# Shaping a minibinder for an HxlR-type helix-turn-helix protein

The target is an HTH hxlR-type domain-containing protein, from a family of winged helix-turn-helix DNA-binding proteins. The binder is a helical miniprotein of 83 residues.

Target sequence: MKGLVFAANCPSRKILLTLTSRWSVLILVALRDQRLRFNELKKLIDGISEKMLAQTLKLLEQDGFIFRQDYAEVPPRVDYQLTDFGREASDRLFDLTDWLENNISQLLEQQPRSDLVL

Starting binder sequence: GDEEEEAIKARQRELVAADEKYQRLKKEYRETGDEEVGEEIKDAEYDYLVVALDEAVEAKGGEEAIDEIYEDLLKEDAEEAAN

A model of the two together, with the target as the first chain:
């Protein structure tokens, strides 16, 4: 059943906000084709705090985009990887970031510097 | 908020303190300064943080803790838009 992302109380709207949140895009892209531990994610994602990483991972897990593998060791060994839906979402987010990176020079040239348009 | 974060960190500290392998890694790091050992220590600390967070979520019944995390996310987005 397709959701209505323009309705504020629609489940699709909540999931969209999670997926496009400040850090979720980077986390989902980072997990492409690999499993990463918490510390590895924190090192890859410049500027993310421990609190934000933990909270964002919890939301992504709750929404079914990643799962946490607990190896039941002492000390514990835990890593994260994409679910099947997480990979589908990550592919689309990667396409967005890849498009941006391939076009960033042109986008920056279009920024108004001697703005003649109000 | 702050008291809950302190409780989670206190639980994390309890878990690491009870881990004899973790304590041995800390001693080795103090003696050698080996960066790989230091990385193992950080990995273990963060994994225990995840365990402590999971315990806190379960203690709240799961749903309330998840709702609070979602609300924190919304607040950060609103603060970003205002800046």
């Amino acid at each position: 059943m397709k959701g209505l992302v323009f309705a504020a109380n629609c489940p699709s709207r909540k999931i969209l906000l999670t997926l496009t949140s400040r850090w979720s895009v980077l986390i989902l892209v980072a997990l492409r084709d690999q499993r990463l531990r918490f510390n590895e994610l924190k090192k890859l994602i410049d500027g993310i705090s421990e609190k934000m990483l933990a909270q964002t991972l919890k939301l992504l897990e709750q929404d079914g985009f990643i799962f946490r593998q607990d190896y039941a060791e002492v000390p514990p060994r835990v890593d994260y990887q994409l679910t099947d839906f997480g990979r589908e979402a990550s592919d689309r987010l990667f396409d967005l970031t890849d498009w941006l990176e391939n076009n960033i020079s042109q986008l920056l040239e279009q920024q108004p510097r001697s703005d003649l348009v109000l | 908020g702050d008291e809950e974060e302190e409780a989670i960190k206190a639980r994390q500290r309890e878990l690491v303190a009870a881990d004899e392998k973790y304590q041995r890694l800390k001693k080795e790091y103090r003696e050698t300064g080996d960066e790989e050992v230091g990385e193992e220590i950080k990995d273990a600390e963060y994994d225990y943080l995840v365990v402590a967070l999971d315990e806190a979520v379960e203690a709240k019944g799961g749903e309330e803790a998840i709702d609070e995390i979602y609300e924190d996310l919304l607040k950060e987005d609103a603060e970003e838009a205002a800046n």

The site on the target runs from a proline-rich loop, V74 to R77, past R37, F38 and N39 to a helical surface bearing E50, K51, Q55, K58 and L59. Binder helix 3 lies across the loop and the middle of the site, helix 4 covers the area around target L59, and helix 1 reaches target E50 and K51.

All structures and outcomes here are computed predictions, untested by experiment. Each trial mutates the incumbent, meaning the best design so far, and a mutation is carried forward only if the variant ranks higher.

## Around the target's proline-rich loop

Trial 1 makes D47Q in binder helix 3. D47 forms a salt bridge with target R37, rests against target P76 and V78, and hydrogen-bonds to the V78 backbone. The D47Q variant will presumably bind on par with the incumbent, so D47 stays.

Glutamine keeps the packing and the backbone hydrogen bond but has no charge to pair with target R37. Contacts gained along helix 4, including a salt bridge from binder D67 to target K14, may offset this and the loss of hydrogen bonds to target N39.

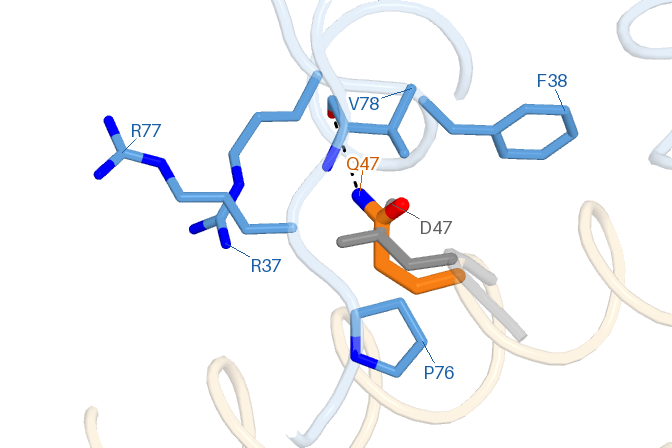
D47Q near target R37, P76 and V78, with the old side chain in gray, the new one in orange and target residues in blue. Dashes in these pictures mark polar contacts in a single prediction; the text counts only contacts that most of the models share.

Trial 2 makes D19L in a binder loop, where the aspartate lies against target P75. Predicted affinity for the D19L variant goes down, and the mutation is dropped.

The model cannot place this variant reliably, so its contacts are unknown. Leucine might seem a natural partner for a proline ring, but a bulky nonpolar group may suit this binder loop less well than a small polar one.

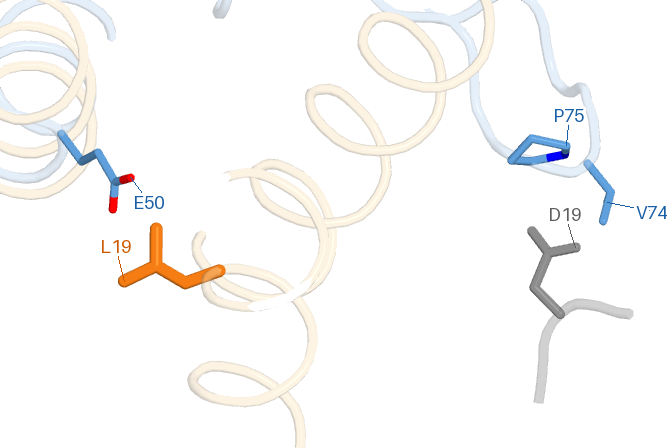
D19L, overlaid on the incumbent's pose, with target E50, V74 and P75.

## The center of the site and its helix 4 edge

Trial 3 makes Y46R in helix 3. The tyrosine sits among target F38, N39, K42 and E50 and hydrogen-bonds to E50. With Y46R, binding to the target drops, per the model, so Y46 remains.

No dependable bound arrangement emerges. Arginine could in principle pair with target E50, but it probably cannot replace the ring's broad packing surface, and it brings positive charge near target K42.

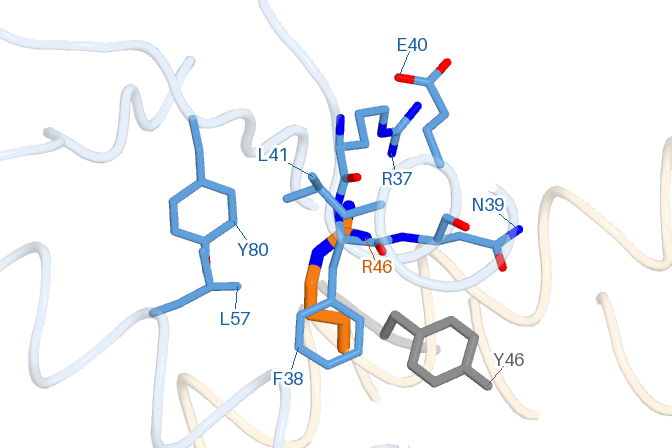
Y46R, overlaid on the incumbent's pose, with target R37, F38, N39 and Y80.

Trial 4 makes D72S in helix 4, where the aspartate only grazes target K51 and Q55. By the model's reckoning, the D72S variant is a weaker binder than the incumbent, and it is set aside.

Its position on the target is uncertain, and such light original contacts do not explain the result. One possibility is that the aspartate helps through longer-range attraction to a site rich in lysine and arginine.

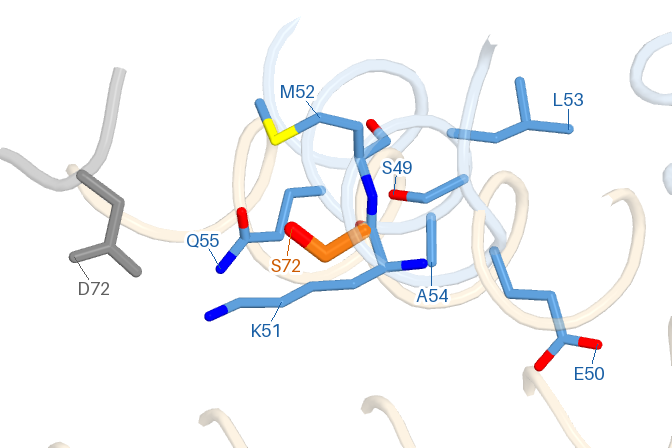
D72S, overlaid on the incumbent's pose, with target K51, M52 and Q55.

## Helix 3 along the target's strands and loops

Trial 5 makes V50A, shortening a binder side chain that touches target F38 and R68. Given V50A, the variant is expected to equal the incumbent in binding the target, and V50 is retained.

A50 hydrogen-bonds to target R68 through its backbone, and binder L49 now meets target F38, although binder D54 loses its salt bridge to R68. A neighbor taking over some of the packing may be why the smaller residue is tolerated.

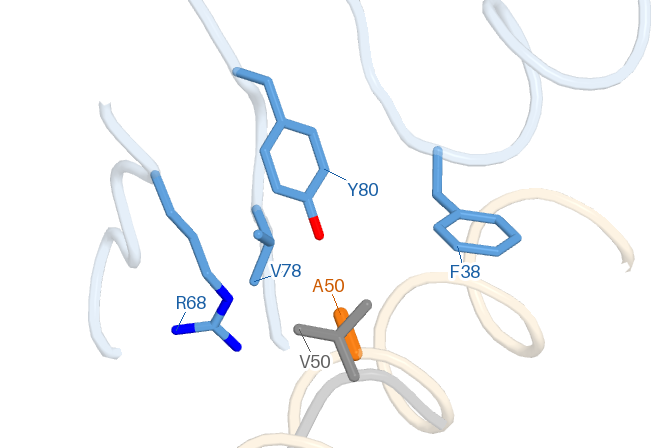
V50A with target F38, R68, V78 and Y80.

Trial 6 makes D43Y. Binder D43 lies along target R37, forms a salt bridge with it and hydrogen-bonds to target N39. Against the target, the D43Y variant is predicted to perform on par with the incumbent, which stays in place.

The tyrosine spreads over target R37, N39 and E40 and hydrogen-bonds to E40. This wider contact, along with gains elsewhere, plausibly makes up for the missing salt bridge.

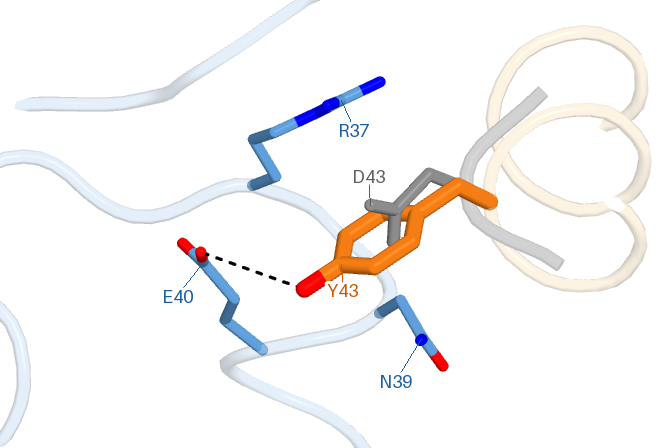
D43Y with target R37, N39 and E40.

Trial 7 makes D43H, replacing the same aspartate beside target R37 and N39. The D43H variant will presumably show weaker binding than the incumbent, so D43 is kept.

The model gives no trustworthy complex to inspect. Histidine is mostly neutral and shorter than tyrosine, so it may give up the charge pair without reaching the contacts that tyrosine makes in exchange.

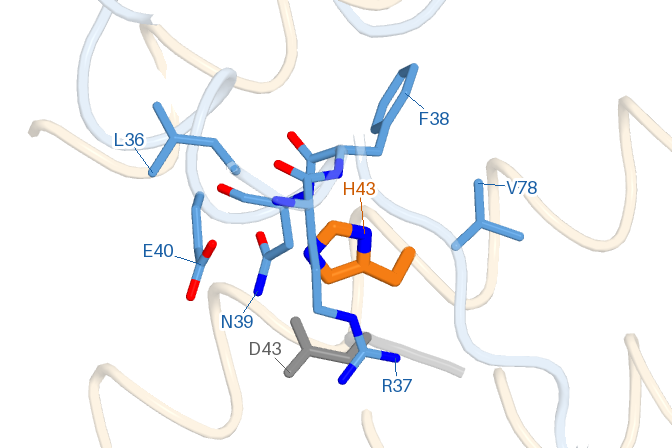
D43H, overlaid on the incumbent's pose, with target R37, F38, N39 and E40.

Trial 8 makes Y48T, at a binder position whose ring leans on target P76. Predicted affinity for the Y48T variant goes up, and it becomes the incumbent.

Threonine still touches target P76, while its neighbors gain contacts: binder D47 with target R77, binder V50 with target V78, and binder V51 with target P76. Removing the large ring probably lets helix 3 settle closer to the loop. A smaller side chain can thus add to an interface through the residues around it.

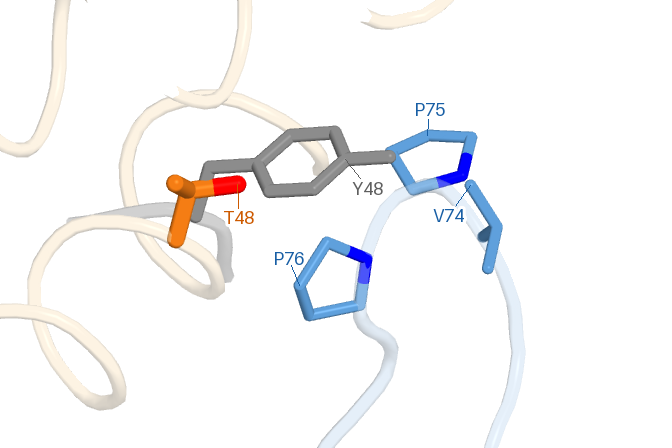
Y48T with target V74, P75 and P76.

## The polar rim at target N39 and K43

Trial 9 makes E39Y in helix 3 of the design now carrying Y48T. The glutamate hydrogen-bonds to target N39 and forms a salt bridge with target K43. With E39Y, modelled binding to the target falls, and the mutation is not kept.

The variant has no reliable placement. Tyrosine removes the negative charge facing target K43, and its rigid ring may be a poor substitute for a flexible carboxylate at this polar edge.

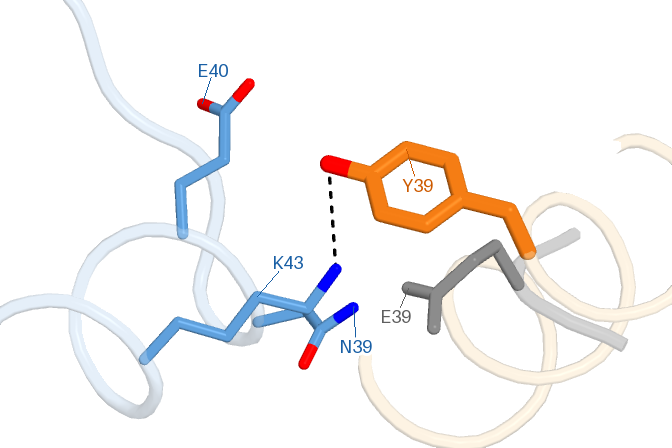
E39Y with target N39, E40 and K43.

Trial 10 makes E39S, putting a small polar residue in place of the glutamate that reaches target N39 and K43. By the model's reckoning, the E39S variant binds more weakly than the incumbent, so E39 stays.

Serine hardly reaches either partner, and binder L53 loses contact with target A54. Since a large and a small neutral residue both fall short, the position likely depends on glutamate's combination of charge and reach.

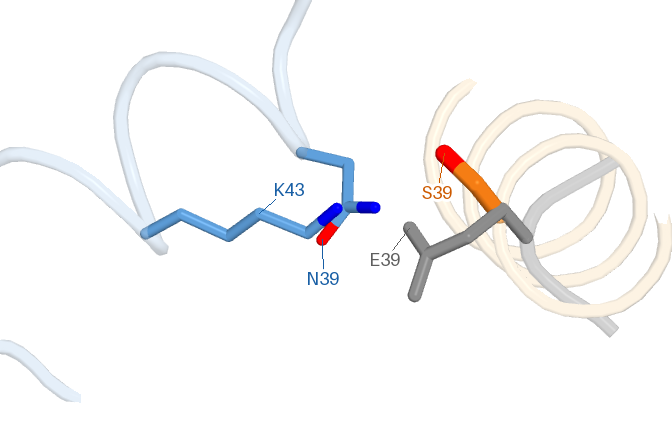
E39S with target N39 and K43.

## Around target E50 and K51

Trial 11 makes E5F in helix 1. Binder E5 forms a salt bridge with target K51 in the starting design, but in the incumbent it simply rests against that lysine. Given E5F, the variant is expected to surpass the incumbent in binding by a wide margin. The new incumbent carries E5F and Y48T.

Phenylalanine lies across target E50 and K51. Salt bridges also appear from binder D2 to target K51 and from binder D77 to target R22. Glutamate and lysine have nonpolar stems beneath their charged tips, and the likely gain is that the ring covers those stems while binder D2 satisfies the lysine's charge.

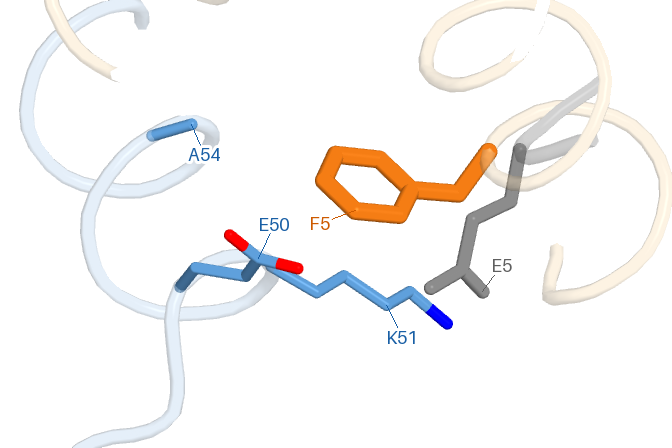
E5F with target E50, K51 and A54.

Trial 12 makes Y46I, where the incumbent's tyrosine nestles among target F38, N39, K42 and E50. Against the target, the Y46I variant is predicted to perform far worse than the incumbent, and it is discarded.

The model finds no convincing way to dock it. Isoleucine is nonpolar but short and branched, and probably cannot span the same surface. Together with Y46R, this suggests that the size and flat shape of the ring matter here.

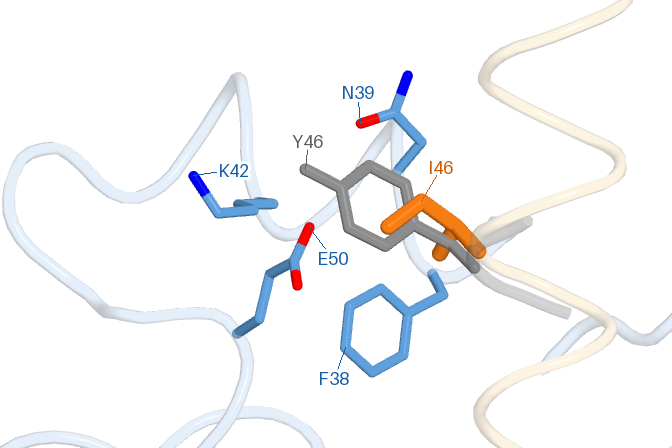
Y46I with target F38, N39, K42 and E50.

## The packing faces of helices 3 and 4

Trial 13 makes I66F in helix 4, where isoleucine contacts target K58 and Q62. The I66F variant will presumably bind about as well as the incumbent, so I66 is retained.

Phenylalanine meets the same target residues, and binder L73 picks up a contact with target S21. The ring finds no new partner of its own, which may be why the extra bulk brings no clear benefit.

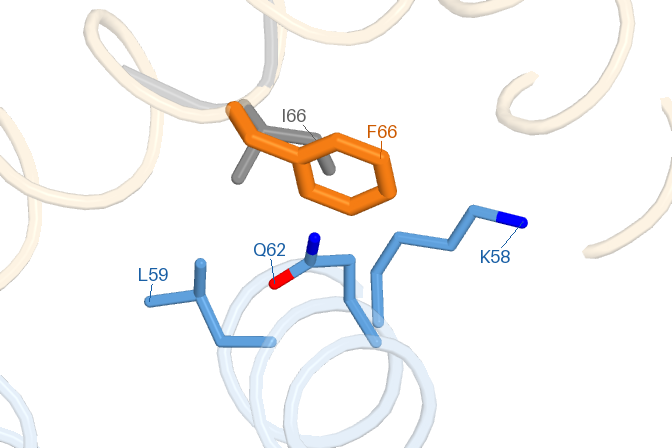
I66F with target K58, L59 and Q62.

Trial 14 combines A44I in helix 3 with L73V in helix 4. Binder A44 touches target P75, while binder L73 lies against target M52, T56 and L59. Predicted affinity for the double variant goes up, and both mutations join E5F and Y48T in the incumbent.

I44 remains on target P75, and V73 contacts target Q55 and L59. Binder L74 replaces binder Y70 against target L17, and binder T48 parts from target P76. Isoleucine may cover the proline more fully, and valine may let helix 4 sit differently, but neither mutation is tested alone, so the credit cannot be divided.

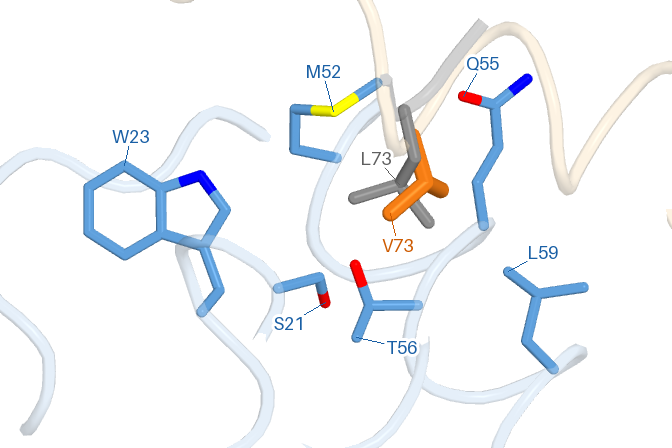
L73V with target M52, Q55, T56 and L59.

Trial 15 makes L49P within helix 3, where leucine touches target E50. With L49P, binding to the target drops sharply, per the model, and L49 stays.

Proline contacts target F38 and E50, but packing is lost between binder Y46 and target K42, binder D47 and target P76, and binder K9 and target E50. Proline lacks the backbone amide hydrogen that a helix uses for hydrogen bonding, so it probably distorts the segment that carries much of the interface.

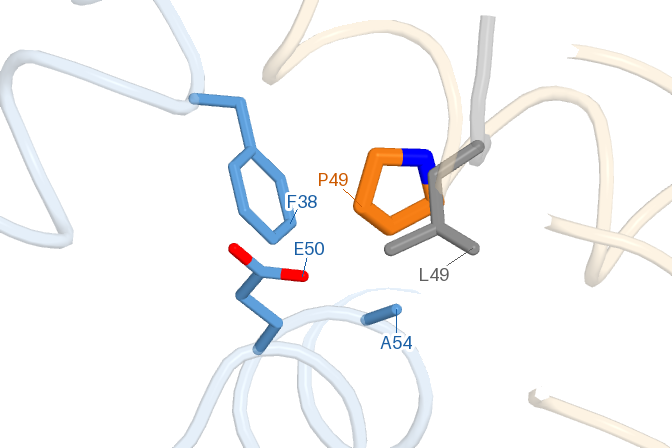
L49P with target F38, E50 and A54.

## The flanks at target P75 and K14

Trial 16 makes D19S at the binder loop position that rests on target P75. By the model's reckoning, the D19S variant is as good a binder as the incumbent, which keeps D19.

Serine only brushes the proline, so neither close packing nor negative charge seems essential here. The setback with D19L therefore more likely reflects leucine's bulk or nonpolar character than the loss of aspartate.

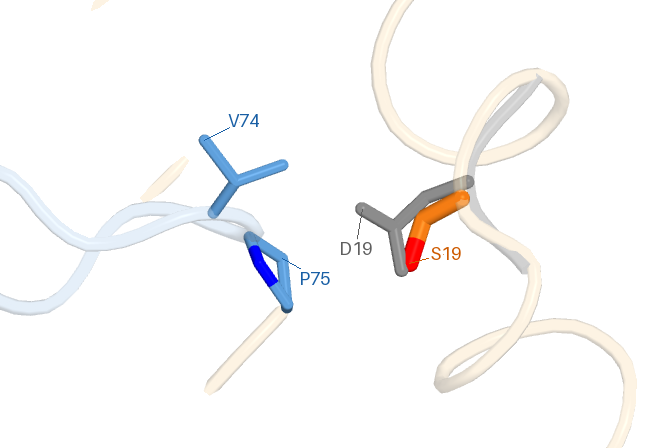
D19S with target V74 and P75.

Trial 17 makes Y70L in helix 4, where tyrosine sits against target K14 and L59. Given Y70L, the variant is expected to match the incumbent in binding the target, and Y70 is retained.

Leucine keeps both contacts, although binder F5 loses touch with target E50 and binder V73 with target Q55. The position appears to supply general nonpolar packing that does not require a ring.

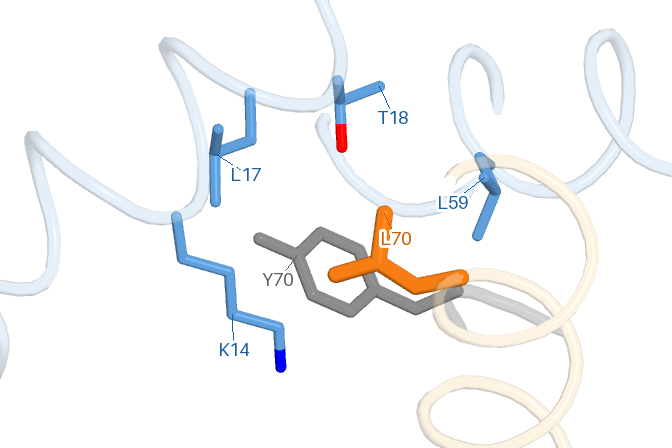
Y70L with target K14, L17, T18 and L59.

## The interface as a whole

The best design overall is the variant from trial 14, carrying E5F, A44I, Y48T and L73V. It is predicted to bind far better than the starting design, and its interface is modelled with confidence.

Final binder sequence: GDEEFEAIKARQRELVAADEKYQRLKKEYRETGDEEVGEEIKDIEYDTLVVALDEAVEAKGGEEAIDEIYEDVLKEDAEEAAN

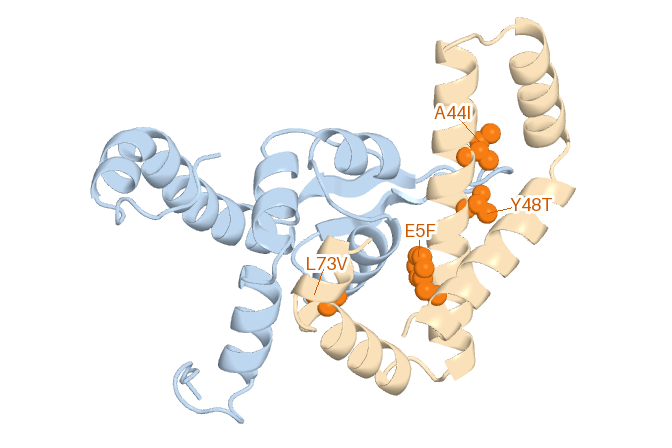
The final complex, with the target in pale blue, the binder in pale orange and side chains that differ from the start as orange spheres.

The predictions favor an unbroken binder helix 3 with an aromatic Y46 set among target F38, N39, K42 and E50. They also favor phenylalanine at binder position 5, across target E50 and K51, which gives the largest predicted gain. Near the target's proline-rich loop, a compact threonine at binder position 48 is preferred to tyrosine. The branched nonpolar binder residues I44 and V73 are favored as a pair, facing target P75 and L59 respectively.

Around this packing, acidic binder residues complement a basic site. E39, opposite target K43, and D72, near target K51 and Q55, are worth keeping. Binder D43 and D47 pair with target R37, though tyrosine at 43 or glutamine at 47 does about as well. There is also latitude in the binder for alanine at 50, phenylalanine at 66, leucine at 70 or serine at 19, each tested separately.

The binder changes that the predictions argue against most strongly are proline at 49 and isoleucine at 46. They also disfavor arginine at 46, histidine at 43, leucine in the loop at 19, and the neutral replacements tried at 39 and 72.